The target is the YozE SAM-like domain-containing protein from Sphingomonas.

Target sequence: MQQQFGGWLVTQKGRIDWIGQLADSAARDPRFPQRADPDGVRAHLIARGADGDMFEMLDDAEREWRRGA

Starting binder sequence: SPEARARRRLFRIAFATIRREVLAFHEAVREPISDRQLDKIARRLAGKAVSLLGDDLTEAALERAVARLVERFKVNQGPVIAHQRRERGEPAQ

Here is the predicted structure of the unmutated complex.
């Protein structure tokens, strides 16, 4: 069973790359939707007023998650 | 090392350029941004710009990476701004 995207992203904390920056932010967010798919995470970021570069990080993370997560 | 020194120089150039461009964008769309948040965005984008160069540590390559990242930032920021304006009860455009 494929891990839910939100939860997978939180497990990516500590990476030293661009995706890791988003993952670290997600891990610090107590309301982060860990059971959400990518669209749900995107809606969360929009609602909390995320900076525009966070969406590029999210797109990269989604591609990696779909590839093998 | 010479590579690390080059990356730090390119980072400083990218940071200054990106900071200026993001500030100008926020002024143009009339959405204030704090110095702290502006620095945070500029650091992240400058770091990404330098990482995208790989071994091509030239100012020309940096200018291309920075331009692309700033454009994508602006495109992505639009929906966030529109959502926040709706939450505040502001009229659409």
């Amino acid at each position: 069973m494929q891990q839910q995207f939100g939860g997978w992203l939180v497990t990516q904390k500590g990476r030293i790359d661009w995706i890791g920056q988003l993952a670290d932010s997600a891990a610090r967010d107590p309301r982060f939707p860990q059971r959400a798919d990518p669209d749900g995470v995107r809606a969360h970021l929009i609602a909390r007023g995320a900076d525009g570069d966070m969406f590029e990080m999210l797109d990269d993370a989604e591609r990696e998650w779909r590839r093998g997560a | 090392s010479p590579e690390a020194r080059a990356r730090r120089r390119l980072f400083r150039i990218a940071f200054a350029t990106i900071r200026r461009e993001v500030l100008a964008f926020h002024e143009a769309v009339r959405e204030p941004i704090s110095d702290r948040q502006l620095d945070k965005i500029a650091r992240r984008l400058a770091g990404k710009a330098v990482s995208l160069l790989g071994d091509d540590l030239t100012e020309a390559a940096l200018e291309r990476a920075v331009a692309r990242l700033v454009e994508r930032f602006k495109v992505n920021q639009g929906p966030v701004i529109a959502h926040q304006r709706r939450e505040r009860g502001e009229p659409a455009q």

Every structure and binding outcome here is a prediction from a modeled interface, not a measurement.

## Variant 1: L45Y + N76Q + Q77Y

Let's begin with three changes to the binder. L45, on helix 2, rests against target D53. On helix 3, N76 and Q77 hydrogen-bond to the backbone of target G52, and N76 also contacts target F55 and E56.

This variant's affinity probably sinks far below that of the starting design. It has no reliable bound position. Three larger side chains may crowd a close fit, though we can't blame any one of them.

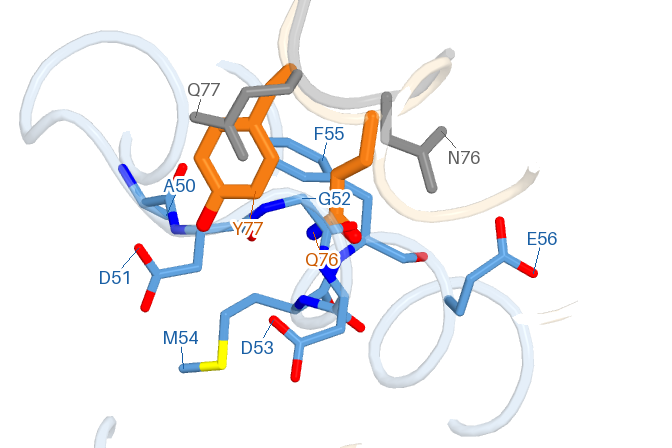
Binder N76Q + Q77Y, laid onto the earlier pose near target G52, F55 and E56, with old side chains gray, new ones orange and target residues blue. Throughout, dashed lines are the polar contacts of just the one model drawn; the description keeps to bonds found in a majority of the models.

## Variant 2: K48F + N76H + H83V

Binder K48 lies against target W18, N76 meets target G52, F55 and E56, and H83 touches target I46 and A47.

In terms of predicted binding, this is a large step backward from the starting design. The model can't place the binder with confidence, perhaps because three parts of the interface are disturbed together.

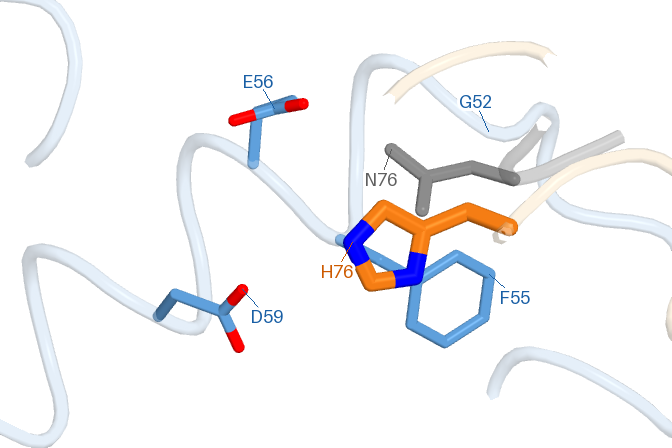
Binder N76H beside target G52, F55, E56 and D59.

## Variant 3: F73K

Now a single change. The ring of binder F73, on helix 3, covers target G52 and D53.

F73K likely makes this a much looser binder, and no convincing complex emerges. You might expect lysine to suit a nearby aspartate. But glycine leaves its backbone exposed, and a flat ring probably covers that surface better than a flexible, charged chain.

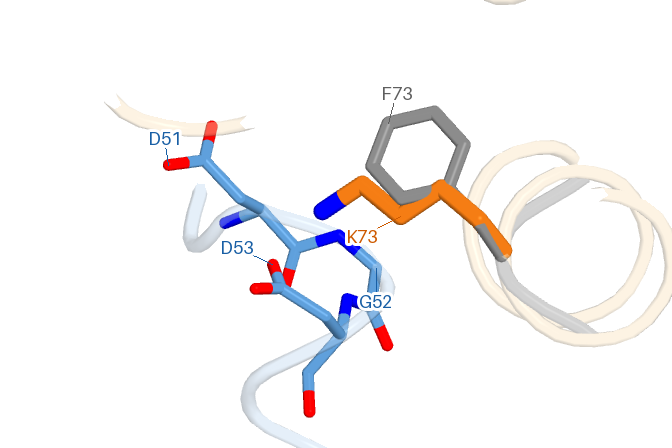
Binder F73K, laid onto the earlier pose by target D51, G52 and D53.

## Variant 4: R43E

Here we reverse a charge on helix 2, where binder R43 has no lasting contact with the target.

Should the binder carry R43E, its affinity is expected to rise. The glutamate has no steady partner on the target either, so the contacts don't explain the gain. We carry R43E forward in the best design so far.

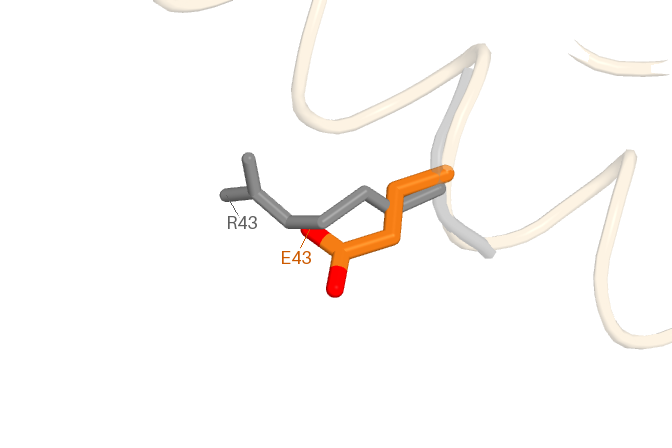
Binder R43E, with no target residue close enough to draw.

## Variant 5: Q37K

Binder Q37, on helix 2, hydrogen-bonds to target D51. What does a positive charge do here?

For the Q37K variant, predicted affinity holds about steady. The lysine leans on target D51 and forms a salt bridge, which may simply replace one polar contact with another of similar worth. The best design so far keeps its glutamine.

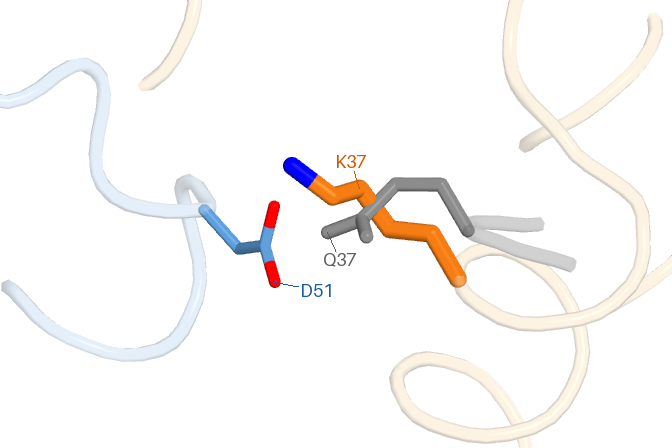
Binder Q37K next to target D51.

## Variant 6: D39N

This change removes a negative charge from helix 2. Binder D39 makes no consistent contact with the target.

The D39N variant's affinity probably stays level with the best design so far. Asparagine doesn't engage the target either, which fits that result, and we leave the change behind.

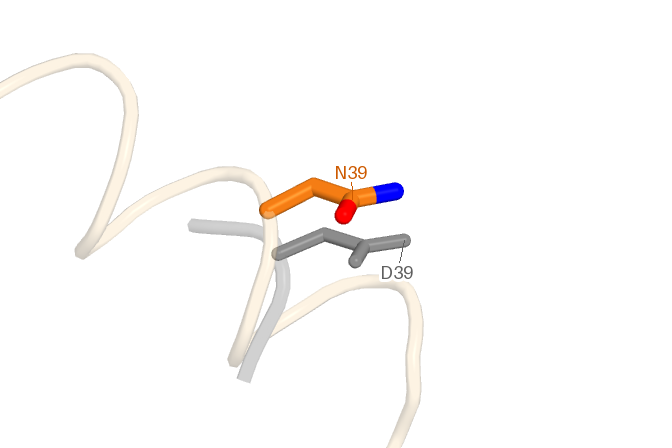
Binder D39N, with no target residue within drawing range.

## Variant 7: R44N + K48Y + V80Y

Binder R44 forms salt bridges with target D51 and D53 and touches target M54. Binder K48 rests on target W18, and V80 nestles against target I46, G49 and F55.

For modeled binding, this is a long way back from the best design so far, with no dependable docking. Losing the salt bridges could be responsible, as could forcing tyrosine into valine's space.

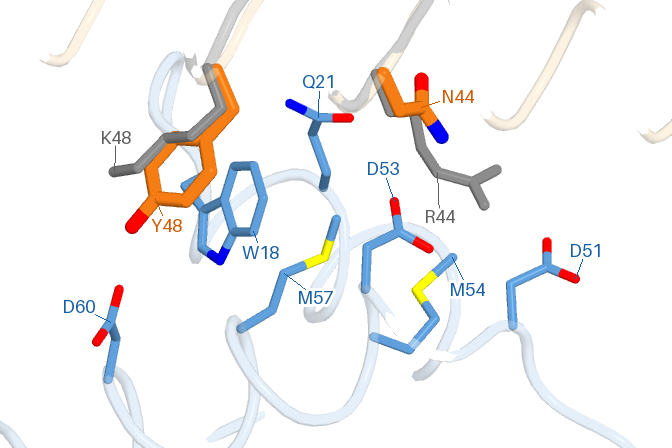
Binder R44N + K48Y, overlaid on the earlier pose near target W18, D51, D53 and D60.

## Variant 8: Q37D + R44Q + H83N

Binder Q37 and R44 both engage target D51, with R44 also reaching target D53 and M54. Binder H83 sits against target I46 and A47.

These changes likely make the binder far looser than the best design so far, and its placement becomes uncertain. Look at the charges: we remove a positive one and add a negative one opposite two aspartates. That plausibly hurts, although H83N may contribute.

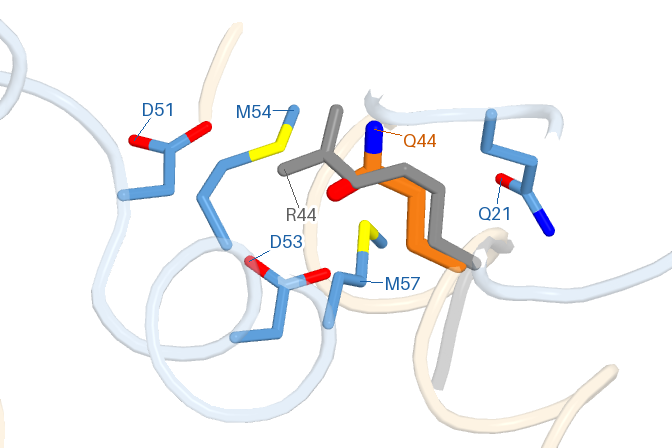
Binder R44Q, overlaid on the earlier pose by target D51, D53 and M54.

## Variant 9: N76E

Binder N76 fits against target G52 and F55, hydrogen-bonding to that glycine's backbone and to target E56.

Should the binder carry N76E, its predicted affinity falls sharply, and the model finds no trustworthy arrangement. A charged glutamate side chain can't donate hydrogen bonds as asparagine does, and it may also be repelled by target E56.

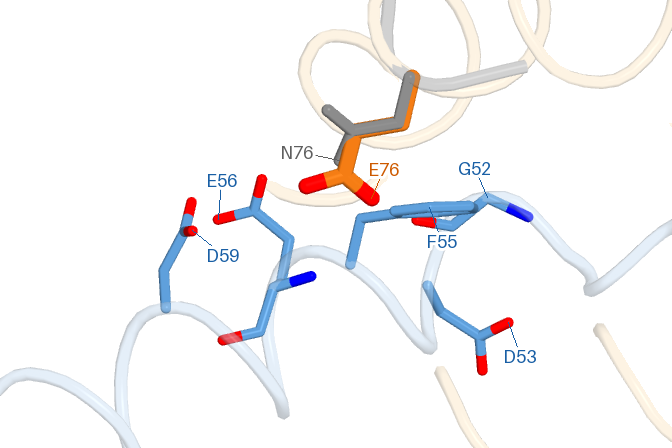
Binder N76E, placed on the earlier pose among target G52, F55, E56 and D59.

## Variant 10: P79L

Binder P79 sits within helix 3 and only grazes target I46.

For the P79L variant, computed affinity improves, so we keep the change. Leucine itself just brushes target R42 and I46, but contacts shift elsewhere. Binder K48 gains a salt bridge to target D60, R44 reaches target M57, and I41 moves from target D51 to D53. Binder R72 and F73 lose their packing against target E56 and D51, respectively. Proline disrupts helices, so replacing it may let the binder seat itself better.

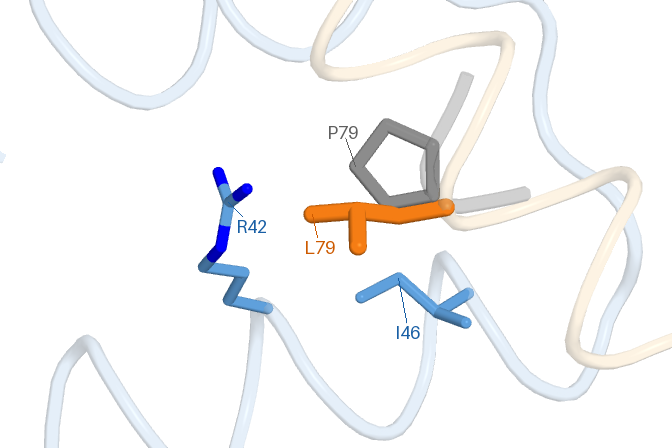
Binder P79L near target R42 and I46.

## Variant 11: I41R + K48I + Q77H

Binder I41 now touches target D53, and Q77 hydrogen-bonds to the backbone of target G52. Binder K48 contacts target W18 and D60, though it lies near the like charge of target R63.

This variant's affinity probably drops far below the best design so far. Without a credible complex we can only infer the cause: any relief from repulsion may be outweighed by losing the salt bridge to target D60 or the backbone bond.

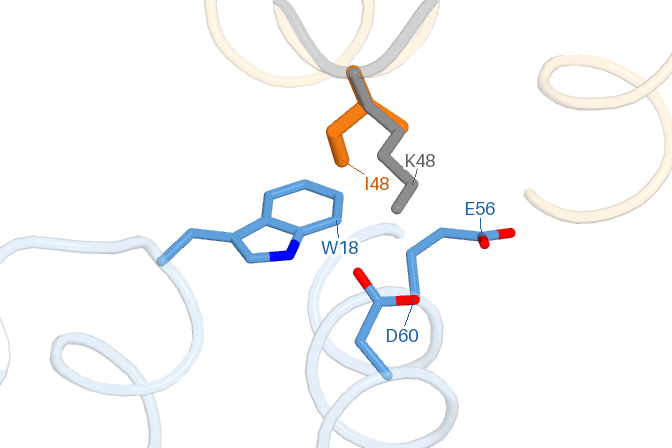
Binder K48I, laid onto the earlier pose near target W18, E56 and D60.

## Variant 12: Q37R + V80N + Q84V

Binder Q37 bonds to target D51, and V80 sits against target I46, G49 and F55. Binder Q84, on helix 3, touches target G49 and hydrogen-bonds to the backbone of target I46 and A47.

In terms of predicted binding, this is a major setback, and no clear binding mode appears. We have put a polar group on a greasy patch and a greasy group where hydrogen bonds were. Either mismatch could be costly.

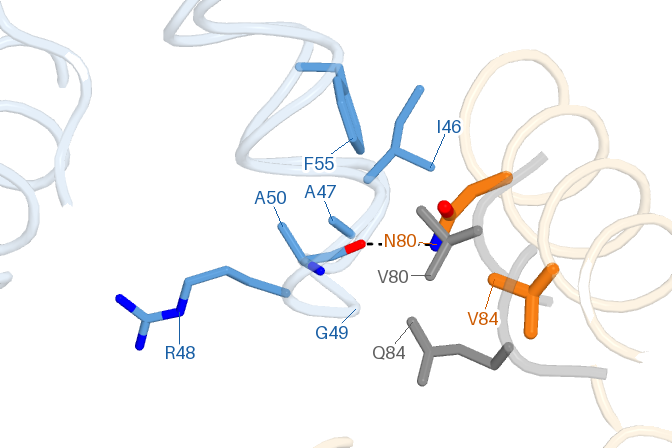
Binder V80N + Q84V beside target I46, A47, G49 and F55.

## Variant 13: N76Y

In the best design so far, binder N76 hydrogen-bonds to target R42 and lies against target G52 and F55.

N76Y likely makes the binder looser. Tyrosine keeps target F55 but loses the other two partners, while binder R72 regains packing on target E56. An aromatic contact apparently can't replace the fit of the small amide, so asparagine stays.

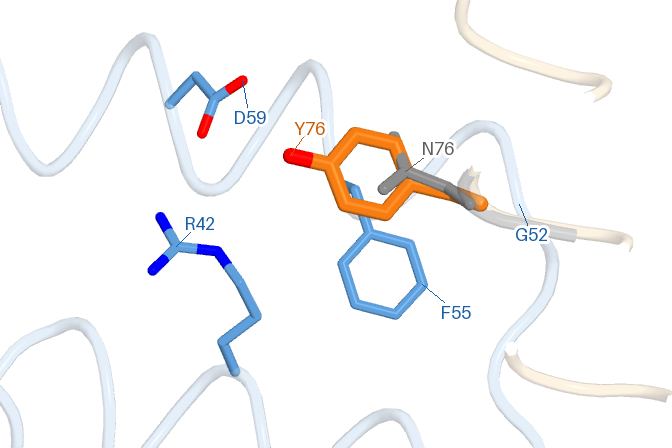
Binder N76Y with target R42, G52, F55 and D59.

## Variant 14: Q37K

We return to Q37K, now in a binder carrying P79L. Binder Q37 still hydrogen-bonds to target D51.

Should this binder carry Q37K, its affinity is expected to rise, and the change goes forward. Lysine again packs against target D51 and forms a salt bridge. Meanwhile, binder R44 gives up its own bridge to that aspartate and hydrogen-bonds to target Q21. The same change made little difference earlier, so its value seems to depend on the interface as reshaped by P79L.

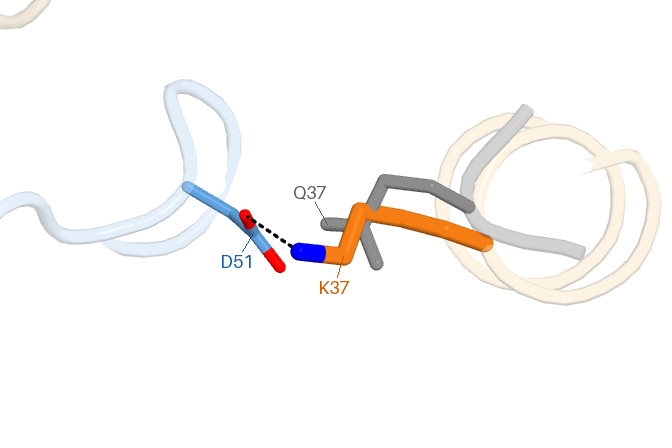
Binder Q37K alongside target D51.

## Variant 15: H26F + D39N + R72K

Binder H26, on helix 1, and D39, on helix 2, have no regular partners on the target. Binder R72, on helix 3, forms a salt bridge with target E56.

For this variant, modeled affinity improves, and we keep all three changes. Binder K72 lies against target E56 without the bridge, while F26 and N39 make no steady target contact. Binder R44 recovers its bridge to target D51 and trades its hydrogen bond with target Q21 for packing. Binder L45 gains target W18, while I41 loses target D53 and L69 loses target E56. The overall fit may be better, but no single change can take the credit.

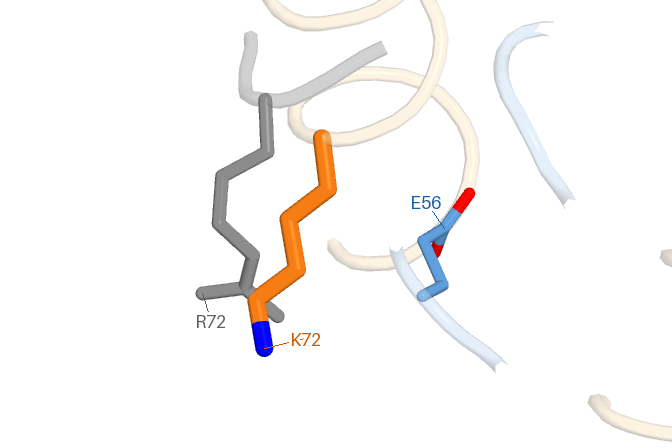
Binder R72K next to target E56.

## Variant 16: F73E + N76T + Q77R

All three binder residues touch target G52, with Q77 bonding to its backbone. F73 also meets target D53 and E56, and N76 meets target F55.

This variant's affinity probably sinks far below the best design so far, and its bound position is unresolved. Putting charges around the glycine while removing the ring probably spoils a snug fit, though we can't separate the effects.

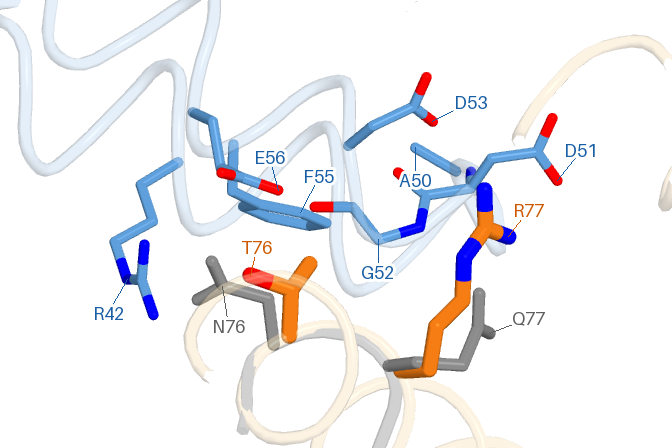
Binder N76T + Q77R, overlaid on the earlier pose around target D51, G52, F55 and E56.

## Variant 17: K37Y

Binder K37 lies against target D51 and pairs with its charge.

In terms of predicted binding, K37Y is a large step backward. Tyrosine hardly reaches target D51, binder I41 loses that residue too, and the backbone of binder F73 loses its bond to target E56. Binder K72 gains a bridge to target E56 and H83 picks up target A47, apparently without compensating. A bulky, neutral ring seems a poor partner for this aspartate.

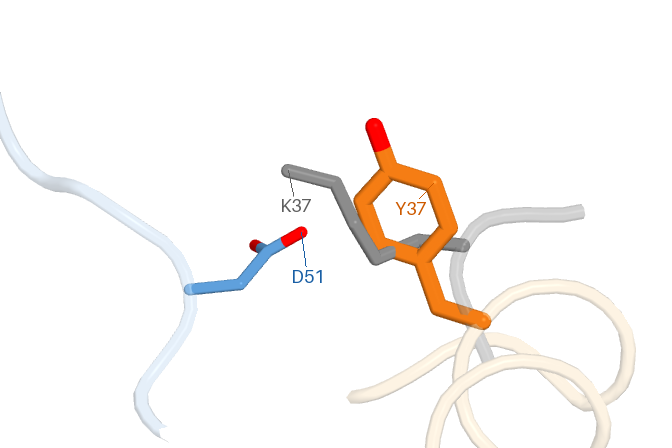
Binder K37Y near target D51.

## Variant 18: Q77N

Binder Q77 touches target G52 and hydrogen-bonds to its backbone. Asparagine offers the same amide on a chain one carbon shorter.

Q77N likely makes the binder much looser than the best design so far, and the model can no longer dock it reliably. Reach probably matters here, since the target's backbone can't easily move to meet a shorter side chain.

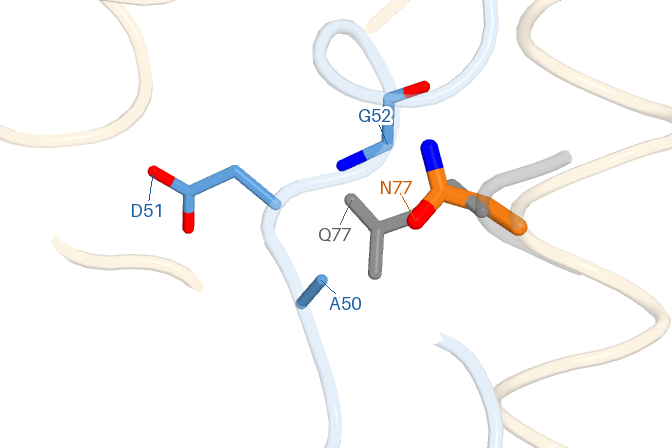
Binder Q77N beside target A50, D51 and G52.

## What this target wants

The best design overall is variant 15, carrying H26F + Q37K + D39N + R43E + R72K + P79L. It is predicted to bind far better than the starting design, with a confidently modeled interface.

Final binder sequence: SPEARARRRLFRIAFATIRREVLAFFEAVREPISDRKLNKIAERLAGKAVSLLGDDLTEAALERAVARLVEKFKVNQGLVIAHQRRERGEPAQ

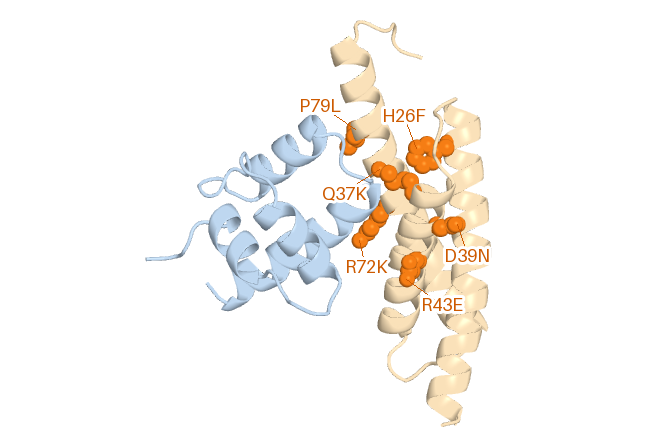
The whole final complex, with the target pale blue, the binder pale orange and side chains that differ from the start as orange spheres.

So what do the predictions favor? First, a close fit of binder helix 3 around target G52: an aromatic ring at 73, a small amide at 76, and glutamine's reach at 77. Single changes support each of these choices.

Second, they favor positive side chains on helix 2 facing the target's acids. Binder K37 pairs with target D51, R44 with target D51 and D53, and K48 with target D60 while resting on target W18. Binder I41, L45, K72, V80 and H83 add packing, with the compact, nonpolar V80 against target G49 and F55. Of these positions, only 37 is tested alone, so the others are less certain.

Third, they reward some changes with little or no direct contact, such as replacing the helical proline at binder position 79 or placing glutamate at 43. A change that does nothing at first can also help once the interface shifts.

The predictions disfavor lysine at binder position 73, glutamate or tyrosine at 76, a shorter amide at 77, and tyrosine at 37. They also warn against replacing several contact residues at once: every variant that does so is predicted to bind far worse.